The binder covers a surface formed mainly by two helices of its target, a glyoxalase-like domain protein from Colwellia. Nonpolar side chains fill the middle of this patch, and charged ones line its rim.

Target sequence: MISNIILPTANISNAEIFYDALLGLFGAKKTRQNNSKILWKCRNDNVGLMVCEQNKSSLAKKNHSLTVALEADSPAEVTMIYQVALRLGATCAGKPITSDIGGHEAYFLDADKNKFGIIFSK

Starting binder, a minibinder of 87 residues: GIEEVRGILDELEKVMKGSPEARVIARAIRALLENEGTLNEGVLEALVDLLEMVARFEGDEEALRATRRLRRYVRELMREVRKRRAQ

Structure prediction before any mutation:
Amino acid sequence: MISNIILPTANISNAEIFYDALLGLFGAKKTRQNNSKILWKCRNDNVGLMVCEQNKSSLAKKNHSLTVALEADSPAEVTMIYQVALRLGATCAGKPITSDIGGHEAYFLDADKNKFGIIFSK
Amino acid sequence: GIEEVRGILDELEKVMKGSPEARVIARAIRALLENEGTLNEGVLEALVDLLEMVARFEGDEEALRATRRLRRYVRELMREVRKRRAQ
């Protein structure tokens, strides 16, 4: 099915710092890296997240309709992962909230406006 | 260095074993320690601040003392890292 999700960045060095910490919360480690691309994967997951450096012209043309949802194990973890992301330099795209069906979710943007959700589902 | 910071994180995880918040923050710091080349003092300080806030909210004095030790070791680690980068 899905091999890797590929996201753009204007600054691979800044993205490395952000994603090492964020994805490390889920046990992901860098598995491939060069001057313009970094891939993180969890040992037991088939799907990785790759970040590729792109010029400003390419990034200016991007549509921000995609959201990458990462699973948390509890409402407290959703809130705390969201707070960690903000300390890493993310901006809020949706404060932590409990859904009507008892789930919990929060959203943020990285420095390149890539949108992430942290989701807990009962 | 890095091993001293890891040791304090181990201590904090034991002291705060019932805190999912502390576990998340400690894992974030531990993940950053895996790549010395990208360590950032501002980011590490912000995560230590967040851990301190959790310890205060839970009223855990042992965790507060350990968090203050963690901050000291993080600062020493970053001093060492800066020296290596200047060489």

Every structure and binding effect here is computed, and none is an experimental finding. Each variant edits the working design, the best binder so far, and is compared with it.

## Variant 1: p.Leu47His

Leu47, in the binder's third helix, packs against target Val84. Does p.Leu47His raise binding?

Prediction: It doesn't; binding falls sharply, and the complex has no dependable pose. A polar ring is probably a poor partner for valine's methyl groups.

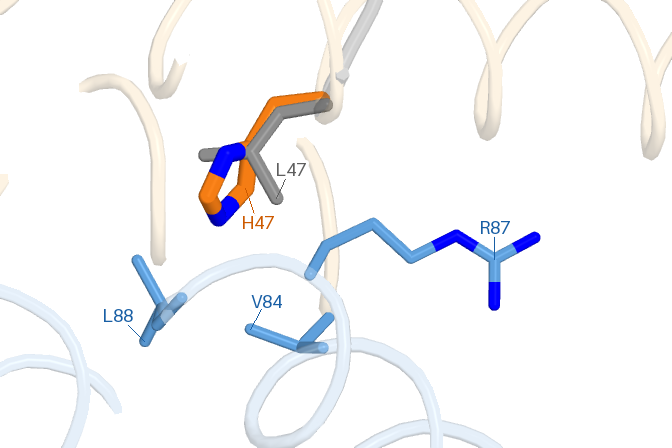
p.Leu47His overlaid on the earlier pose near target Val84, Arg87 and Leu88, with the old side chain gray, the new one orange and target residues blue. Only one of the repeated predictions is pictured each time, with dashes for its possible hydrogen bonds; the description keeps to bonds found in a majority of the models.

## Variant 2: p.Glu34Phe and p.Asn35Gln

Binder Glu34, in the second helix, grazes target Lys29, while Asn35, in the following loop, hydrogen-bonds to target Glu16. Do p.Glu34Phe and p.Asn35Gln together favour or disfavour binding?

Prediction: They strongly disfavour it, leaving the binder's placement uncertain. Losing a charge near lysine or lengthening the hydrogen-bonding side chain could each be responsible.

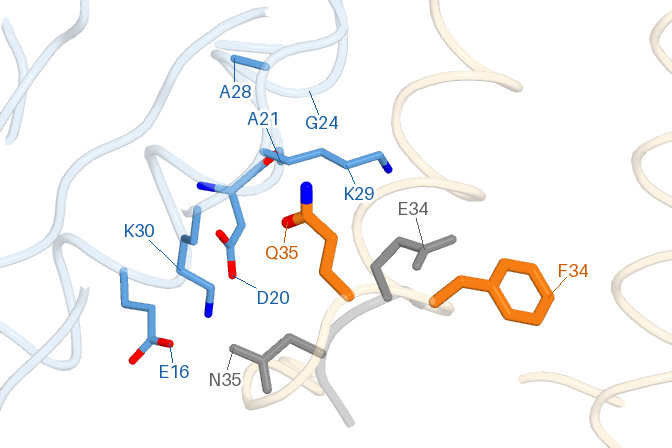
p.Glu34Phe and p.Asn35Gln overlaid on the earlier pose near target Glu16, Asp20 and Lys29.

## Variant 3: p.Glu21Met

Glu21, in the binder's second helix, rests against target Met80. Would p.Glu21Met compromise the binder's hold?

Prediction: Yes, severely, and no reliable pose emerges. Methionine looks a natural partner for methionine, so the packing contact alone doesn't explain this.

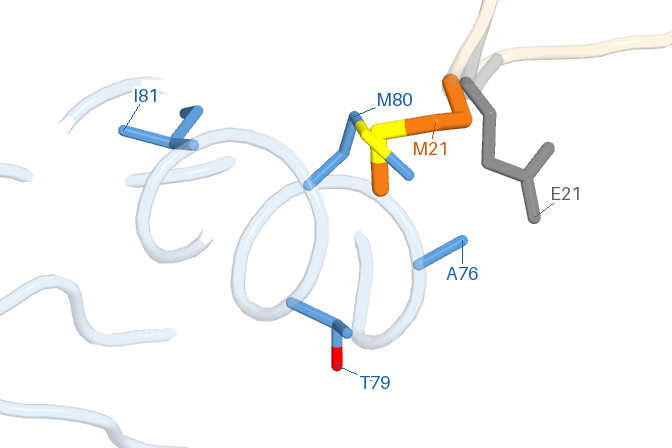
p.Glu21Met overlaid on the earlier pose near target Ala76 and Met80.

## Variant 4: p.Leu47Phe

Binder Leu47 meets target Val84 with a branched aliphatic side chain. For binding, is p.Leu47Phe an improvement or a regression?

Prediction: A regression, with the docking left in doubt. Phenylalanine is also nonpolar, which suggests that size and shape matter here.

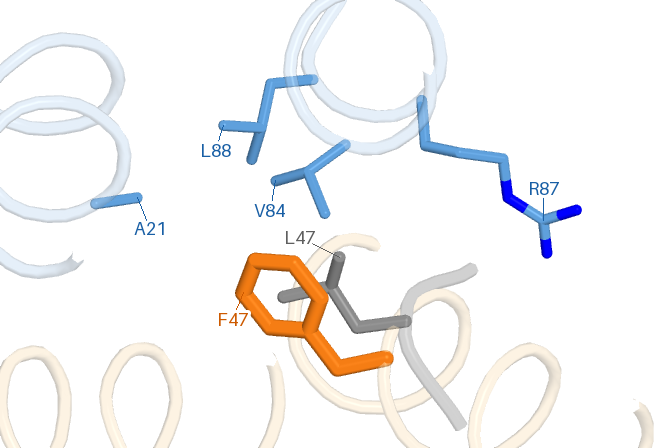
p.Leu47Phe near target Ala21, Val84, Arg87 and Leu88.

## Variant 5: p.Arg27Leu

Arg27, in the binder's second helix, packs on target Leu25 and hydrogen-bonds to its backbone. What is the binding outcome of p.Arg27Leu?

Prediction: A large improvement, and this variant becomes the working design. The hydrogen bond is gone and Leu27 only brushes target Leu25, so added contact doesn't account for the gain. A compact nonpolar residue may suit this spot better than a long, charged one that prefers water.

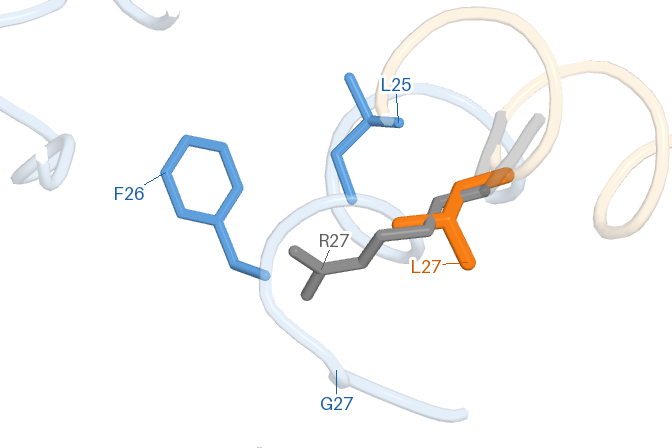
p.Arg27Leu near target Leu25, Phe26 and Gly27.

## Variant 6: p.Ala31Asn

Ala31, in the binder's second helix, lightly touches target Asp20 and Ala21. Would you regret ordering p.Ala31Asn, as far as binding goes?

Prediction: Probably; binding gets much worse, and the binder has no settled placement. With the helices arranged as they are in this design, a larger polar group may be hard to accommodate.

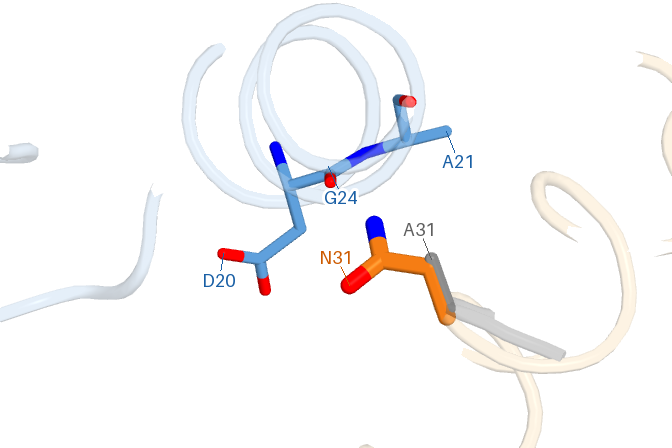
p.Ala31Asn overlaid on the earlier pose near target Asp20, Ala21 and Gly24.

## Variant 7: p.Pro20Glu and p.Leu47Ile

Binder Pro20, early in the second helix, packs on target Ala76, and binder Leu47 on target Val84. Do p.Pro20Glu and p.Leu47Ile together raise binding?

Prediction: They don't; they lower it greatly, and the pose becomes unreliable. The new glutamate could repel target Glu77, or isoleucine's branching could spoil the packing at 47. The pair cannot tell us which.

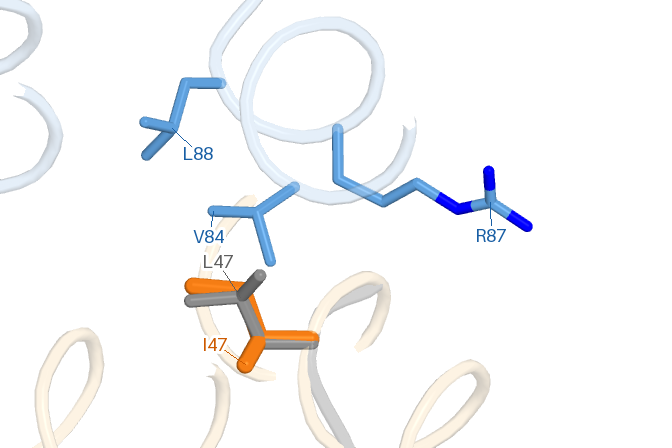
p.Leu47Ile overlaid on the earlier pose near target Val84, Arg87 and Leu88.

## Variant 8: p.Pro20Ile

Binder Pro20 sets its ring against target Ala76. Does p.Pro20Ile favour or disfavour binding?

Prediction: It favours binding, and joins p.Arg27Leu in the working design. Ile20 keeps the contact with target Ala76 and also packs on target Glu77. Its longer reach probably covers more of this edge without adding charge.

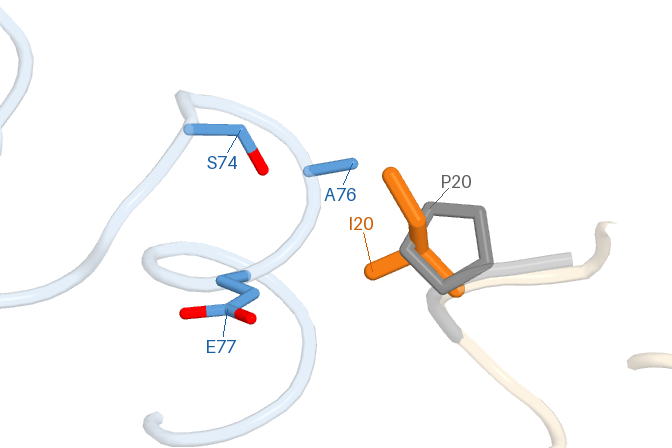
p.Pro20Ile near target Ser74, Ala76 and Glu77.

## Variant 9: p.Asn35Thr

The binder's loop residue Asn35 hydrogen-bonds to target Glu16. Would p.Asn35Thr compromise the hold?

Prediction: Yes, badly, with no trustworthy pose. Threonine can donate a hydrogen bond, but may lack asparagine's reach or its tolerance of unusual loop conformations.

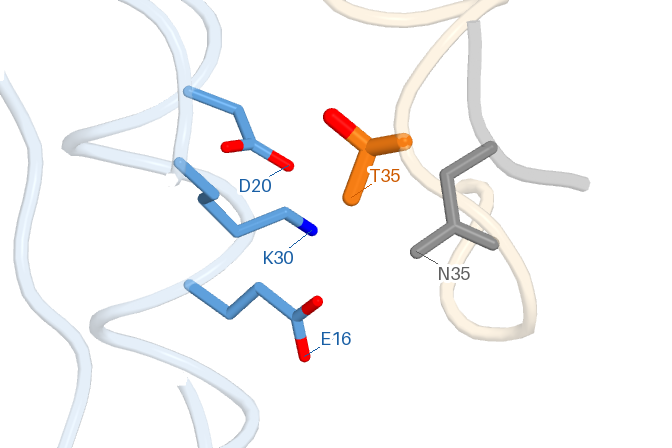
p.Asn35Thr overlaid on the earlier pose near target Glu16, Asp20 and Lys30.

## Variant 10: p.Glu21Pro

Binder Glu21 lies against target Met80. Is p.Glu21Pro an improvement or a regression in binding?

Prediction: A large regression, and the complex is poorly defined. Proline may distort the helix, although the loss with methionine suggests that glutamate itself supplies something.

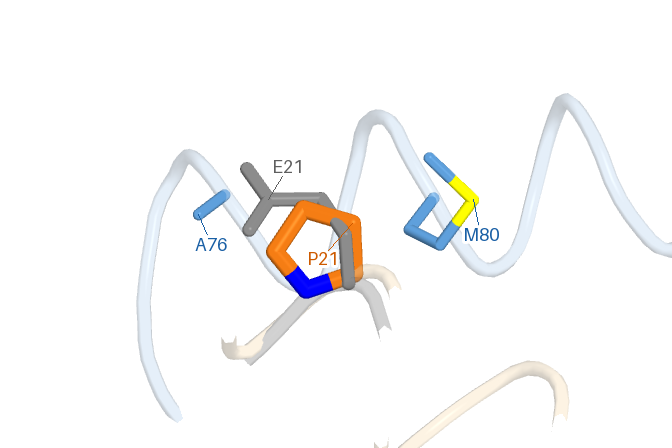
p.Glu21Pro overlaid on the earlier pose near target Ala76 and Met80.

## Variant 11: p.Leu47Ala

Binder Leu47 still packs on target Val84. What does p.Leu47Ala do to binding?

Prediction: It brings a steep reduction and an uncertain pose. Alanine probably leaves a gap. With larger and polar replacements also losing, the site appears to need leucine's particular fit.

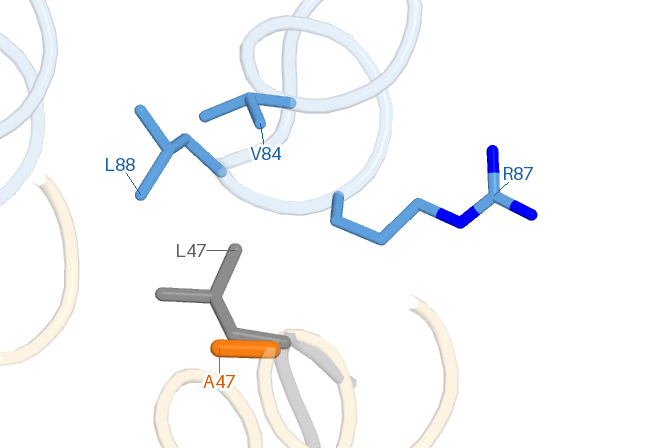
p.Leu47Ala overlaid on the earlier pose near target Val84, Arg87 and Leu88.

## Variant 12: p.Glu4Arg

Glu4, in the binder's first helix, makes no lasting contact with the target. Would you regret ordering p.Glu4Arg?

Prediction: Not really; binding is about the same, and the edit is not kept. Arg4 also stays clear of the target, which probably explains why reversing the charge matters so little.

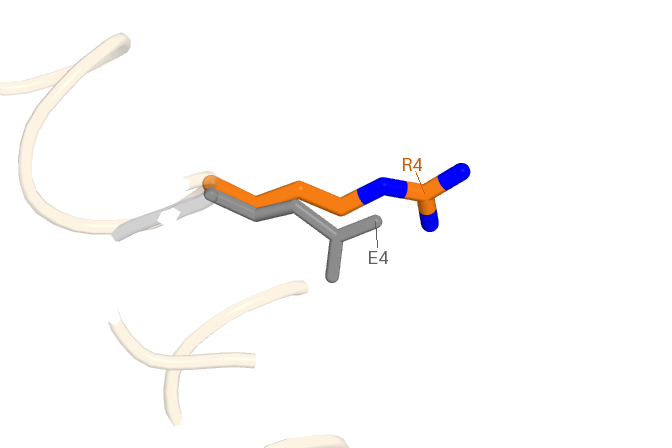
p.Glu4Arg, with no target residue close enough to draw.

## Variant 13: p.Thr38Ala

Thr38, in a binder loop, packs against target Glu16. Does p.Thr38Ala raise binding?

Prediction: It doesn't; it lowers it. Ala38 packs on target Ile17 instead. A lone methyl group probably covers this rim less well than threonine, whose hydroxyl may also steady the loop.

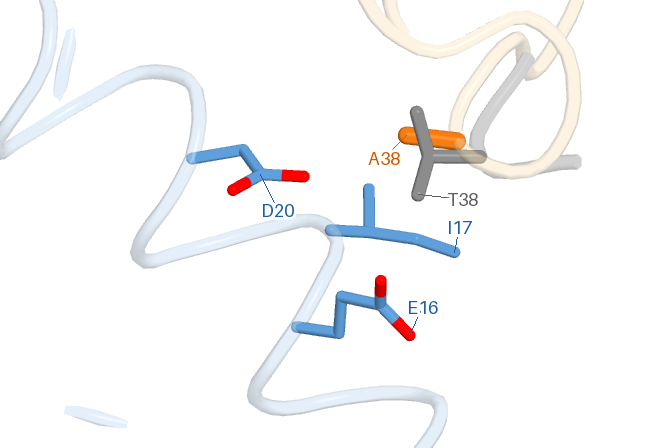
p.Thr38Ala near target Glu16, Ile17 and Asp20.

## Variant 14: p.Leu27Ile

Binder Leu27 just reaches target Leu25. Does p.Leu27Ile favour or disfavour binding?

Prediction: It does neither, so Leu27 stays. Ile27 packs more fully on target Leu25, without evident benefit. This position seems to accept either shape of aliphatic side chain.

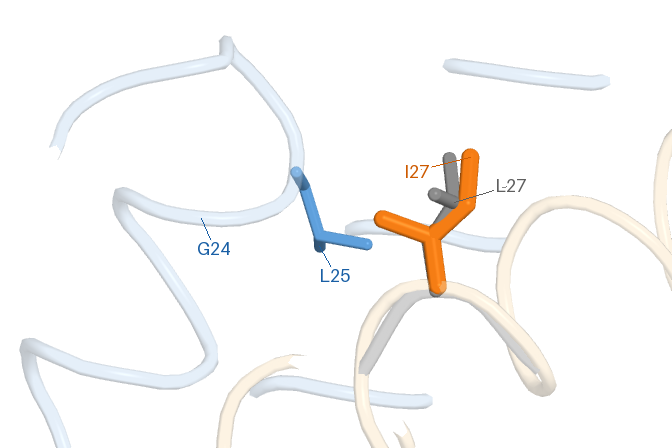
p.Leu27Ile near target Gly24 and Leu25.

## Variant 15: p.Met53Ala

Met53, in the binder's third helix, skims target Arg87. Would p.Met53Ala compromise the hold?

Prediction: Unlikely; the hold stays about the same, as no more than a glancing contact is lost. Ala53 has no steady target partner, suggesting a peripheral position. The working design keeps Met53.

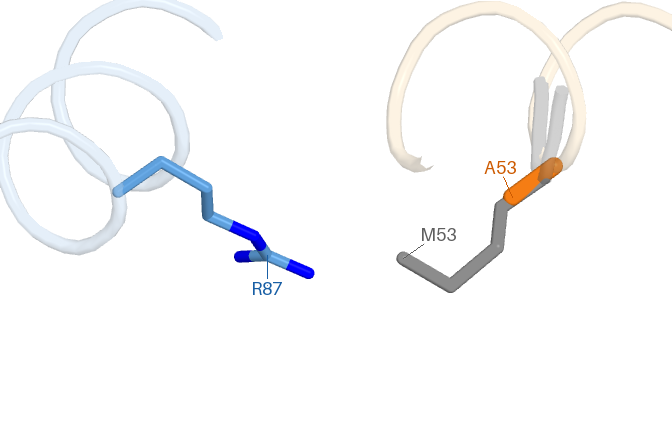
p.Met53Ala near target Arg87.

## Variant 16: p.Leu50Ile

Leu50, in the binder's third helix, nestles among target Met80, Gln83, Val84 and Arg87. Is p.Leu50Ile an improvement or a regression in binding?

Prediction: A large regression, with no convincing placement. Isoleucine branches closer to the backbone, which probably matters far more in these close surroundings than at position 27.

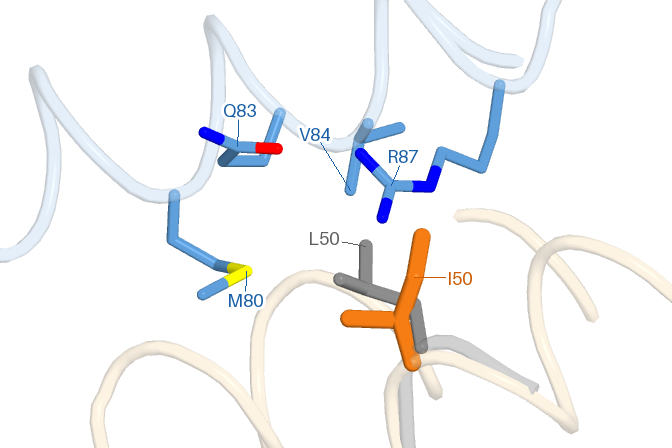
p.Leu50Ile overlaid on the earlier pose near target Met80, Gln83, Val84 and Arg87.

## Variant 17: p.Ile25Val and p.Ala31Asn

In the binder's second helix, Ile25 packs on target Met80, and Ala31 grazes target Asp20, Ala21 and Gly24. What is the binding outcome of p.Ile25Val with p.Ala31Asn?

Prediction: An improvement, and both edits enter the working design. Val25 only lightly touches target Met80 and Val84, while Asn31 hydrogen-bonds to the backbone of target Ala21 and packs on target Gly24. Elsewhere, binder Ala28 now packs on target Val84, and binder Val43 on target Ile17.

The smaller valine may let the binder settle so that asparagine fits, unlike in variant 6. But p.Ile25Val is never tried alone, and Ile20 has arrived in the meantime, so neither edit can take the credit.

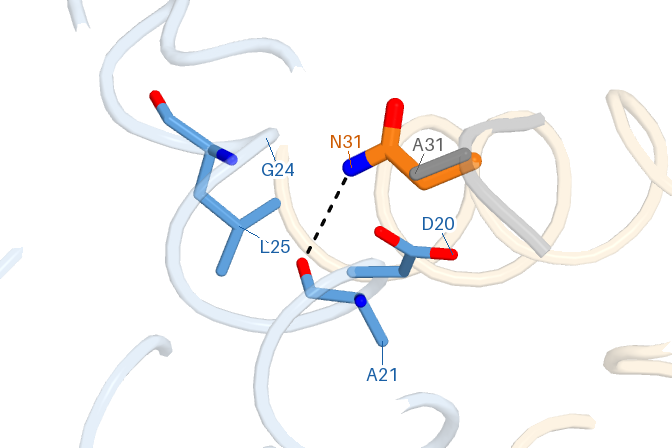
p.Ala31Asn near target Asp20, Ala21, Gly24 and Leu25.

## Variant 18: p.Glu21Leu

Binder Glu21 continues to pack on target Met80. Would you regret ordering p.Glu21Leu?

Prediction: Probably; binding is much weaker and the pose doubtful. Methionine, proline and leucine all remove the carboxylate, which may support the binder's own helix or its exposure to water. The target contacts leave the reason open.

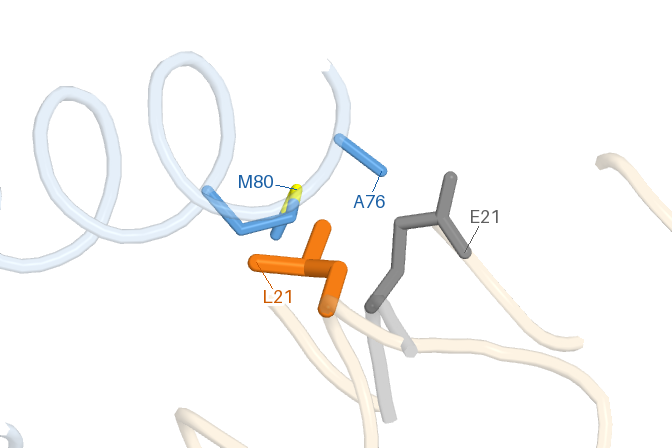
p.Glu21Leu overlaid on the earlier pose near target Ala76 and Met80.

## What this target wants from a binder

The best design overall is variant 17, carrying p.Pro20Ile, p.Ile25Val, p.Arg27Leu and p.Ala31Asn. It is predicted to bind far better than the start, with a confidently modelled interface.

Final sequence: GIEEVRGILDELEKVMKGSIEARVVALAIRNLLENEGTLNEGVLEALVDLLEMVARFEGDEEALRATRRLRRYVRELMREVRKRRAQ

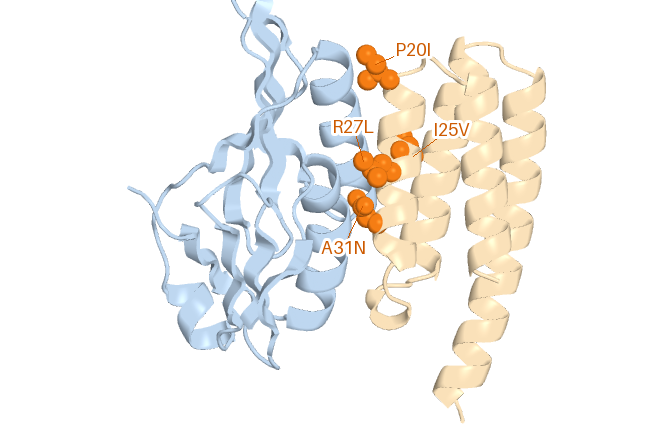
The final complex, with the target pale blue, the binder pale orange and side chains that differ from the start as orange spheres.

The predictions favour closely fitted aliphatic packing at the centre, with binder Leu47 on target Val84 and binder Leu50 among target Met80, Gln83, Val84 and Arg87. Binder Val24, Ala28, Leu32, Val43 and Ala46 extend the packing, and binder Arg23 forms a salt bridge with target Glu77, though these positions are untested.

Toward the edges, the predictions favour isoleucine at binder position 20, against target Ala76 and Glu77, and leucine or isoleucine over arginine at 27, beside target Leu25. Binder Asn31 offers a hydrogen bond to the target's backbone, but is favoured only in the design that also has Val25 and Ile20. Binder Glu21 and Thr38 are worth keeping, as is Asn35, even though its starting hydrogen bond is not among the final contacts.

Binding is predicted to change little with the edits at binder positions 4 and 53. The changes to avoid are altering the size or shape of the leucines at 47 and 50, trimming the loop residues at 35 and 38, and making position 21 nonpolar simply because it faces a methionine.